Researcher: The target is the FAD assembly factor SdhE: MDRDTRLKRLRFRAWHRGTKEADLLVGGYFDQLAAGWSDAEIDWFETLLEEQDVDIMAWALGSQPVPPQWQGPMMDRLRQLDYIPVEK

The starting nanobody is: EVQLVESGGGLVQPGRSLTLSCAASGFSIRFALMGWYRQAPGKQRELVAAIQMGRTKYADSVKGRFTISRDNAKNSIYLQMNSLRPEDTALYYCAKATGVTPDLGLGGDAAYWGQGTQVTVSS

The predicted pose of the binder on its target:
């Protein structure tokens, strides 16, 4: 599967989490950063999407500690929260 | 560009109330760790109240008197200040943290600040 097709599929998954909050956070993260990702970073994100949204949100927002397997630069960036689209 | 604009300050008598507003632009406040800080002359800037999603935190000196709130539709936070005392006199700043902390901002890095709005409580 070529990179563009893979990214389009990931974008759909990122924006269809099932709540407005998870869509905005996960989808906004993807939209701002994914164009610059390496294959390893794409793999990291794809694997993250298999976790429960309640856990992803708690890690990103700081209400629960980040598990060791998710710690690193990609998670540090997720926790900056500077990629959220401005709402009307 | 991130901008924070405070309003609502003024001169009031002890025991009265004020509501401060902070309008944010250039980012969404929905998930942001936001706070109100204040600085009295000759003192260090101190956290007054912080909010992130449904979590809030208050300085002990204002707990029970001040209430922080958020309006996502207006992209704004507020500080309702009741039972004002002369020691509440300060320049009040709206702030946005970079990232998050578990304790909602004690020792956290505020990355962006407004210009401040003066609150003076005096007879």
């Amino acid at each position: 599967m070529d990179r563009d097709t893979r990214l389009k599929r990931l974008r759909f998954r990122a924006w269809h989490r099932g709540t407005k909050e998870a869509d905005l956070l996960v989808g906004g993260y993807f939209d701002q950063l994914a164009a610059g990702w390496s294959d390893a970073e794409i793999d990291w994100f794809e694997t993250l999407l298999e976790e429960q949204d309640v856990d992803i949100m708690a890690w990103a927002l700081g209400s629960q500690p980040v598990p060791p397997q998710w710690q690193g630069p990609m998670m540090d960036r997720l926790r900056q929260l500077d990629y959220i689209p401005v709402e009307k | 560009e991130v901008q924070l604009v405070e309003s609502g300050g003024g001169l009031v008598q002890p025991g009265r109330s004020l509501t401060l507003s902070c309008a944010a632009s250039g980012f969404s406040i929905r998930f942001a760790l936001m706070g109100w800080y204040r600085q009295a002359p000759g003192k260090q800037r101190e956290l007054v109240a912080a909010i992130q999603m449904g979590r809030t935190k208050y300085a002990d000196s204002v707990k029970g008197r001040f209430t922080i709130s958020r309006d996502n539709a207006k992209n704004s936070i507020y500080l309702q200040m009741n039972s004002l005392r002369p020691e509440d006199t300060a320049l009040y700043y709206c702030a946005k943290a970079t990232g998050v902390t578990p304790d909602l901002g004690l020792g956290g890095d505020a990355a962006y600040w407004g210009q401040g709005t003066q609150v003076t409580v005096s007879s």

How does it sit, numbering each chain sequentially rather than by an antibody scheme?

Modeller: Every structure and binding outcome here is a computational prediction, not a measurement. In the binder's CDR1 loop, Phe31 nestles among target Glu21, Leu24, Leu25, Met57, Leu61, Leu81 and Ile84, flanked by binder Ser28 and Arg30. CDR2 and CDR3 meet the target around its Leu61.

Researcher: Take binder arginine 30 to asparagine, glutamine 52 to phenylalanine and valine 100 to isoleucine.

Modeller: Arg30 forms salt bridges with target Glu21 and Glu87, touches Leu24 and lies near the like-charged Lys20. Gln52 grazes target Leu61 and Leu81; Val100 rests on target Leu61 and Gly62. Computed binding goes down sharply, with no reliable pose. The lost charge may matter, but no edit is isolated.

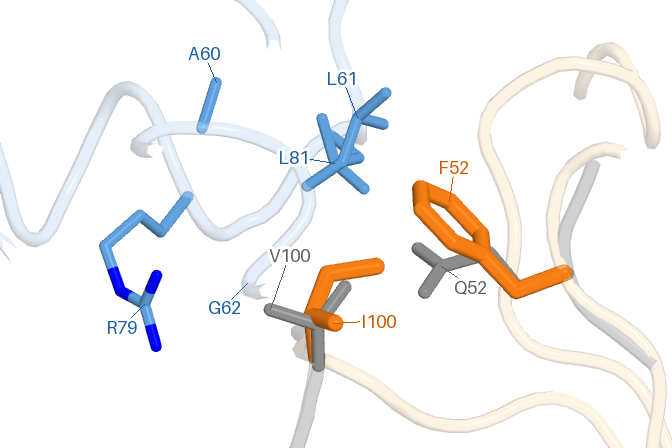
Valine 100 to isoleucine and glutamine 52 to phenylalanine, overlaid on the earlier pose near target Leu61, with old side chains gray, new ones orange and target residues blue. Each close-up shows one of several predicted models, with close polar atoms joined by dashes; the text goes by what most predictions agree on, which may be fewer bonds.

Researcher: What about serine 28 to valine, phenylalanine 31 to glutamate and glycine 99 to asparagine?

Modeller: Ser28 lies against target Ile84 and Val86, Phe31 fills its pocket, and Gly99 brushes target Arg79. The variant is computed to be very unfavorable, and its placement is uncertain. Burying a charge in that largely hydrophobic pocket is one plausible cause.

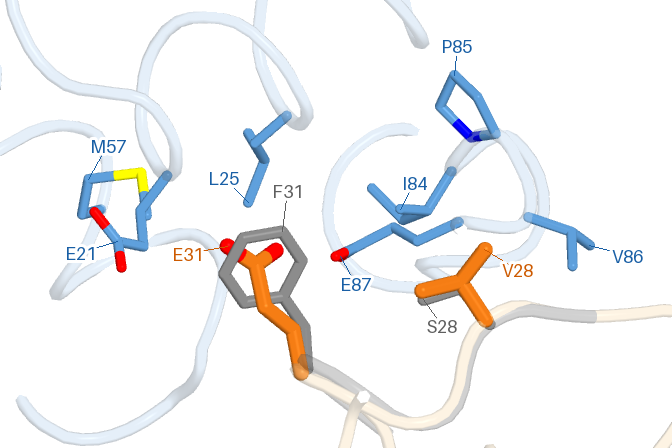
Phenylalanine 31 to glutamate and serine 28 to valine, overlaid on the earlier pose near target Met57 and Ile84.

Researcher: And proline 102 to leucine?

Modeller: Pro102, in CDR3, just reaches target Gly62. Computed binding is essentially unchanged, so proline stays. Leucine lies against target Gly62, Gln64 and Pro65, suggesting that extra contact there adds little.

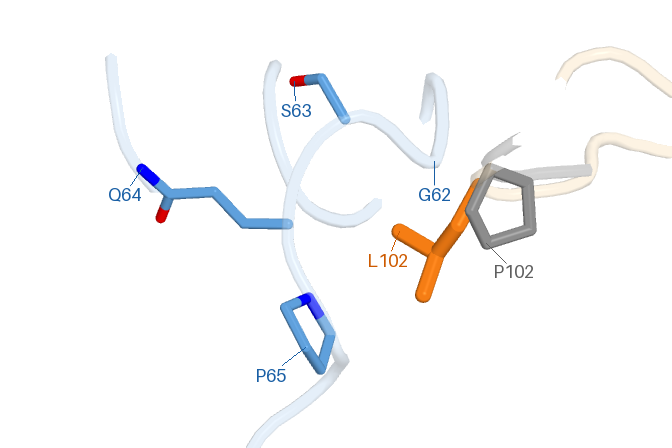
Proline 102 to leucine beside target Gly62, Gln64 and Pro65.

Researcher: Phenylalanine 31 to tryptophan?

Modeller: Phe31 touches the target's cluster of leucines, Met57 and Ile84. Computed binding goes down steeply. No dependable pose emerges; perhaps the larger ring does not fit.

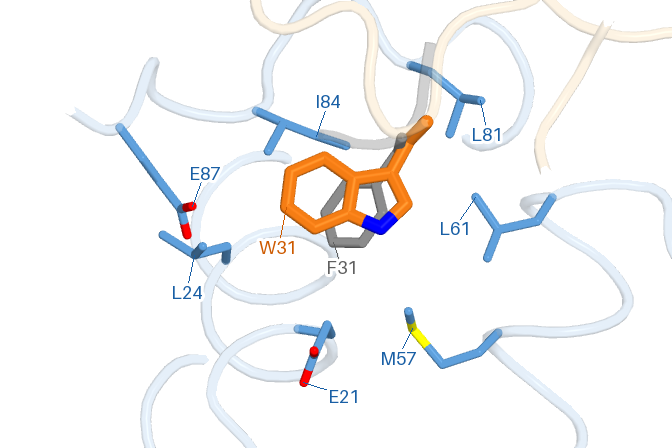
Phenylalanine 31 to tryptophan among target Leu24, Met57 and Leu61.

Researcher: How does arginine 55 to tyrosine fare?

Modeller: Arg55, in CDR2, hydrogen-bonds to the target's Leu61 backbone and touches its Ser63. The edit is computed to be unfavorable, leaving the pose unresolved. A rigid ring may be unable to reproduce that bond.

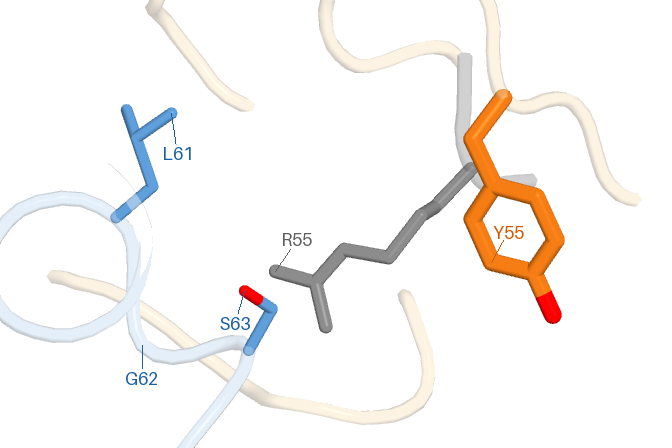
Arginine 55 to tyrosine near target Leu61 and Ser63.

Researcher: Serine 28 to leucine?

Modeller: Ser28 sits against target Ile84 and Val86. Computed binding goes down a long way, without a trustworthy pose. Although those neighbors are hydrophobic, there may be room only for something small.

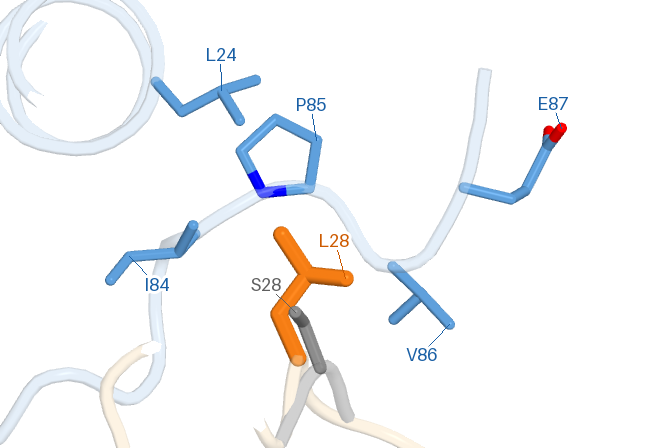
Serine 28 to leucine beside target Ile84 and Val86.

Researcher: Suppose we combine arginine 55 to serine, valine 100 to leucine and proline 102 to glycine.

Modeller: All three original residues meet the target's Leu61 and Gly62 stretch, proline only faintly. The combination is computed to be unfavorable. Its placement is unclear, though a lost hydrogen bond or a floppier CDR3 could contribute.

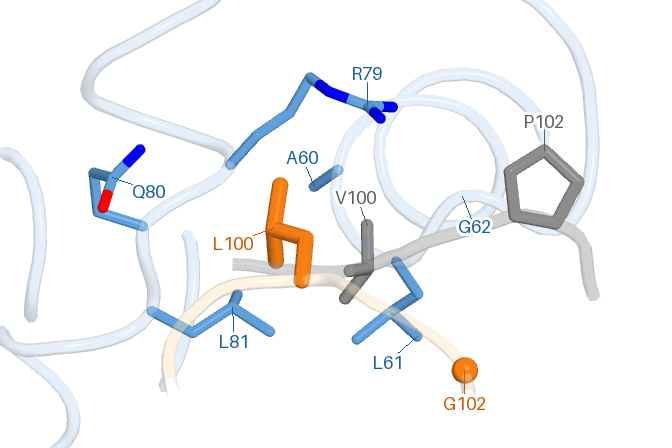
Valine 100 to leucine and proline 102 to glycine near target Leu61 and Gly62.

Researcher: Arginine 55 to tryptophan?

Modeller: This replaces the side chain bonded to the target's Leu61 backbone. Computed binding goes down, and no pose is convincing. As with tyrosine, an aromatic ring seems a poor substitute for a long, flexible donor.

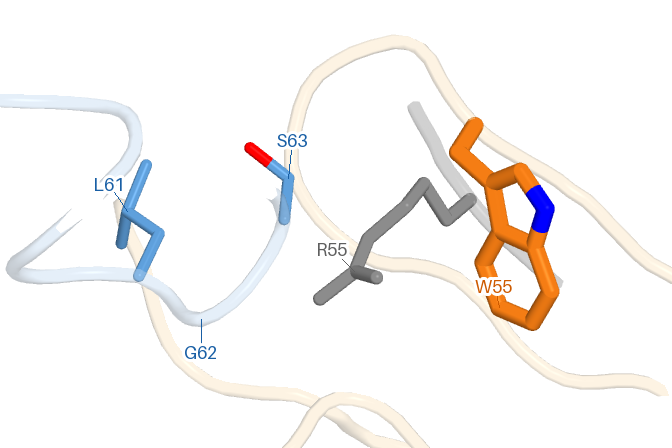
Arginine 55 to tryptophan near target Leu61 and Ser63.

Researcher: What of serine 28 to aspartate?

Modeller: Serine's partners are again target Ile84 and Val86. The edit is computed to be unfavorable. New contacts are uncertain, but aspartate, like leucine, is larger, and its charge may suit these neighbors poorly.

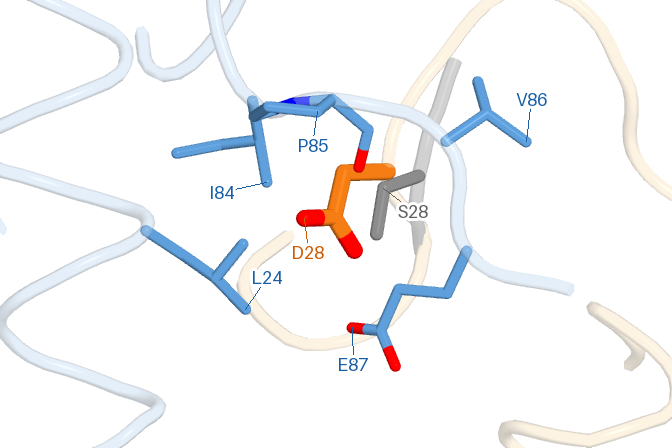
Serine 28 to aspartate, overlaid on the earlier pose beside target Ile84 and Val86.

Researcher: Glutamine 52 to asparagine?

Modeller: Gln52, in CDR2, only skims target Leu61 and Leu81. Computed binding goes down, with no settled pose. Such light contacts hardly explain it, though the shorter amide may lack reach.

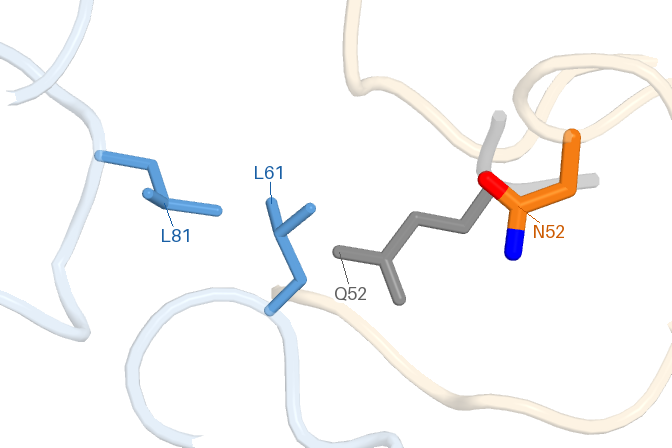
Glutamine 52 to asparagine near target Leu61 and Leu81.

Researcher: Consider serine 28 to isoleucine, threonine 98 to leucine and proline 102 to tyrosine.

Modeller: Ser28 adjoins target Ile84 and Val86, while Thr98 and Pro102 graze target Gln80 and Gly62, respectively. The variant is computed to be strongly unfavorable and cannot be placed reliably. Bulk at position 28 is a suspect, given the leucine result.

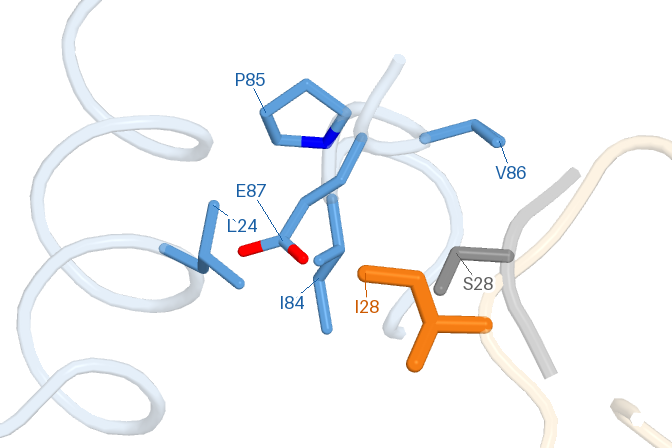
Serine 28 to isoleucine beside target Ile84 and Val86.

Researcher: Phenylalanine 31 to isoleucine, valine 100 to glutamate and proline 102 to asparagine?

Modeller: Phe31 occupies the pocket, Val100 covers target Leu61 and Gly62, and Pro102 brushes that glycine. Computed binding goes down. The pose is undetermined; poorer hydrophobic packing in both loops could be responsible.

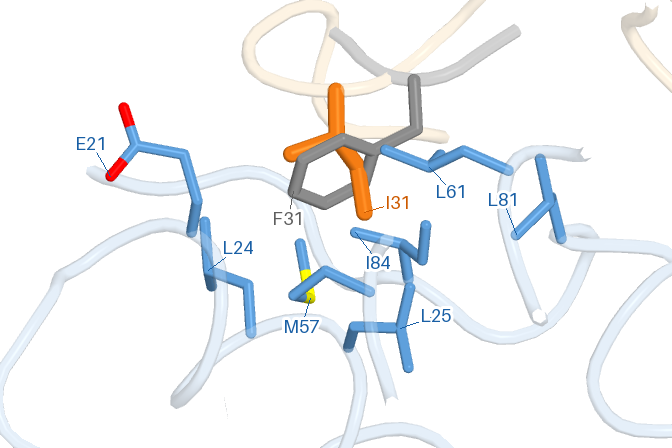
Phenylalanine 31 to isoleucine among target Leu25, Met57 and Leu61.

Researcher: And arginine 55 to glutamine, glycine 99 to aspartate and valine 100 to glutamate?

Modeller: Arg55 and Val100 both engage target Leu61, and Gly99 lightly meets target Arg79. This is computed to be highly unfavorable, with no credible pose. Stripping water from two new acids may cost more than the target's arginine repays.

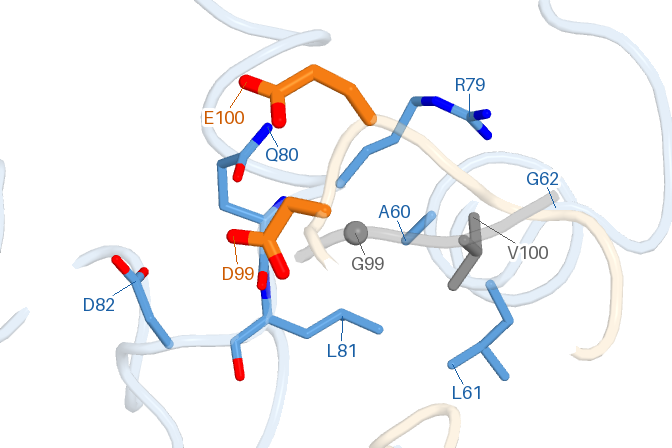
Valine 100 to glutamate and glycine 99 to aspartate, overlaid on the earlier pose near target Leu61 and Arg79.

Researcher: What about methionine 53 to glutamate, threonine 98 to glutamine and threonine 101 to serine?

Modeller: Met53 leans on target Leu61, Thr98 grazes target Gln80, and Thr101 has no consistent partner. Computed binding goes up, and this becomes the working design. Glu53 and Ser101 make no lasting contact, and Gln98 still only grazes. Elsewhere, binder Lys96 gains a hydrogen bond to the target's Gln80 backbone, while Phe31 loses target Leu24 and Arg55 loses target Ser63. The binder may settle differently, but no single edit can take credit.

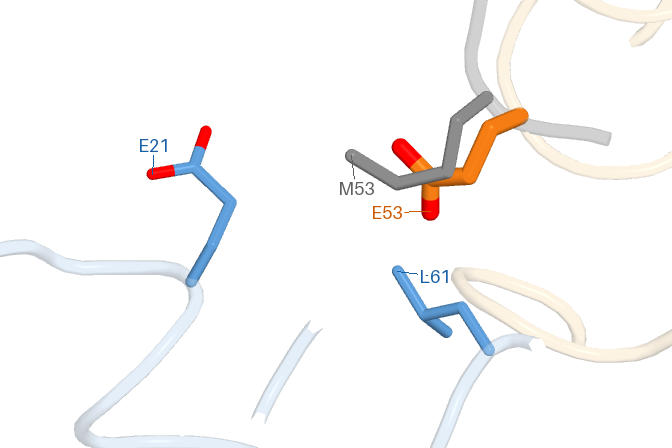
Methionine 53 to glutamate with target Glu21 and Leu61.

Researcher: From there, arginine 55 to glycine, glutamine 98 to threonine and valine 100 to leucine?

Modeller: Arg55 now just reaches target Leu61, Gln98 skims target Gln80, and Val100 rests on target Leu61 and Gly62. Computed binding goes down sharply. With the pose in doubt, contacts cannot apportion the loss.

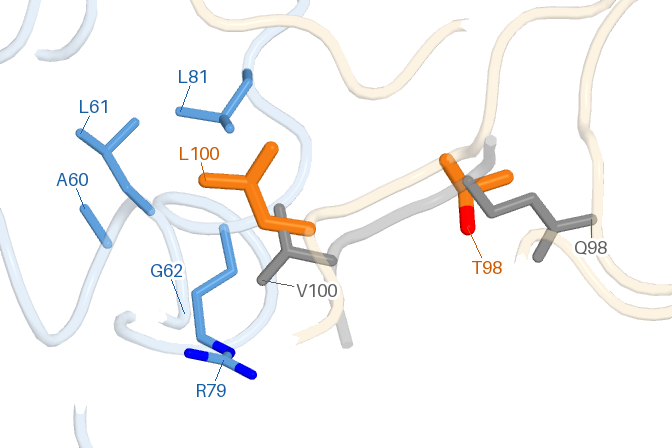
Valine 100 to leucine and glutamine 98 to threonine, overlaid on the earlier pose near target Leu61 and Arg79.

Researcher: And valine 100 to leucine alone?

Modeller: Valine covers target Leu61 and Gly62. The edit is computed to be unfavorable. Leucine touches target Leu61 and Leu81, and binder Tyr112 gains a hydrogen bond to target Asp82, but Phe31 loses target Met57. The longer side chain may nudge that ring out of position.

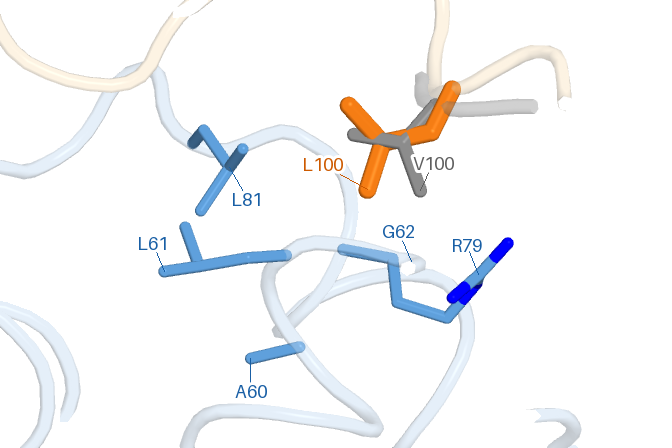
Valine 100 to leucine near target Leu61, Gly62 and Leu81.

Researcher: Glycine 99 to threonine?

Modeller: Gly99 lightly touches target Arg79 and Gln80. This edit is computed to be favorable and joins the working design. Thr99 itself only brushes target Arg79, but binder Val100 gains a backbone hydrogen bond to that arginine, while Arg30 loses target Leu24. Threonine probably restricts the loop to a shape that presents its backbone.

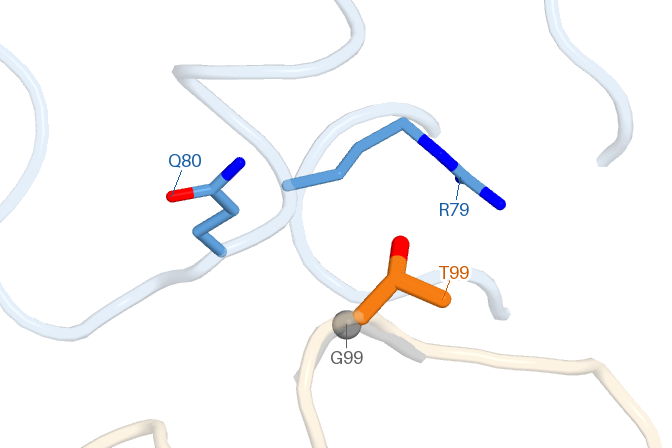
Glycine 99 to threonine beside target Arg79 and Gln80.

Researcher: How about glutamine 52 to arginine?

Modeller: In the working design, Gln52 hydrogen-bonds to the target's Leu61 backbone. Computed binding goes down. Arginine scarcely reaches that leucine, and Phe31 loses target Leu25, Met57 and Leu81. Binder Arg30, Thr99 and Tyr112 gain contacts with target Leu24, Arg79 and Asp82, respectively, apparently too little compensation. Together with asparagine, this suggests glutamine's length suits the site.

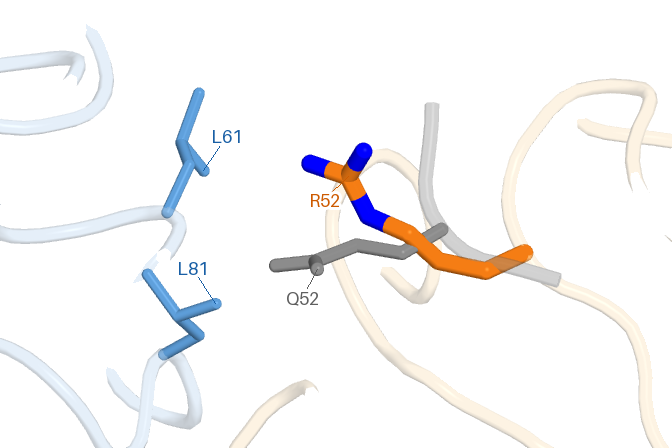
Glutamine 52 to arginine near target Leu61 and Leu81.

Researcher: And glutamine 52 to arginine with threonine 99 to glycine and proline 102 to glycine?

Modeller: Gln52 has that backbone bond, while Thr99 and Pro102 skim target Arg79 and Gly62. The variant is computed to be very unfavorable. Arg52 keeps the bond, Gly99's backbone bonds to target Gln80, and Gly102 has no stable partner. Binder Arg30 gains a salt bridge to target Glu87, and binder Lys96 and Tyr112 reach target Asp82. Yet Phe31 loses target Met57 and Leu81, and Val100 loses target Gly62. Poorer packing and a looser loop plausibly outweigh the gains.

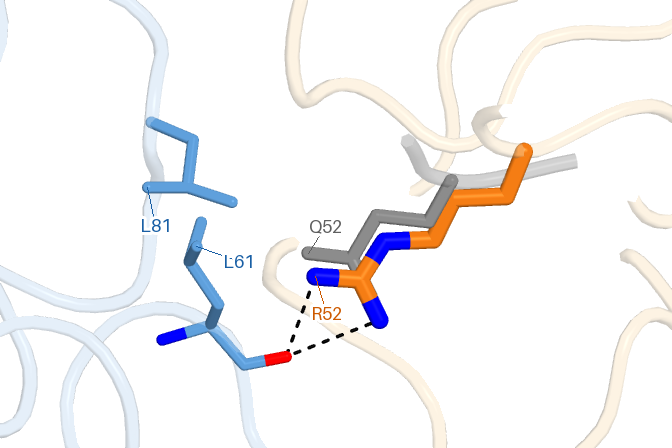
Glutamine 52 to arginine with target Leu61 and Leu81.

Researcher: Which design comes out best overall?

Modeller: The one carrying methionine 53 to glutamate, threonine 98 to glutamine, glycine 99 to threonine and threonine 101 to serine. Its computed binding is far above the start's, with moderate confidence in the interface. Its sequence is: EVQLVESGGGLVQPGRSLTLSCAASGFSIRFALMGWYRQAPGKQRELVAAIQEGRTKYADSVKGRFTISRDNAKNSIYLQMNSLRPEDTALYYCAKAQTVSPDLGLGGDAAYWGQGTQVTVSS

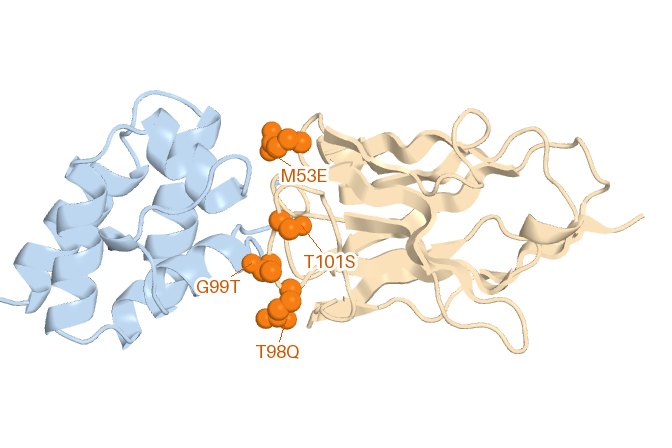
The whole final complex, with the target pale blue, the binder pale orange and side chains that differ from the start as orange spheres.

Researcher: So what does this target want from a binder?

Modeller: The predictions favor phenylalanine at binder position 31, seated among target Leu25, Met57, Leu61, Leu81 and Ile84. Beside it, they favor a small Ser28, whose backbone bonds to that of target Ile84, and a positive Arg30 paired with target Glu21, though that arginine is never edited alone. Binder Gln52 and Lys96 supply hydrogen bonds to the target backbone at Leu61 and Gln80. A compact Val100 covers target Leu61 and Gly62 and bonds through its backbone to target Arg79, apparently helped by threonine at 99.

They disfavor bulk at 28, tryptophan at 31, asparagine or arginine at 52, aromatic rings at 55 and leucine at 100. They also suggest avoiding extra contacts that come at the expense of Phe31's fit in its pocket.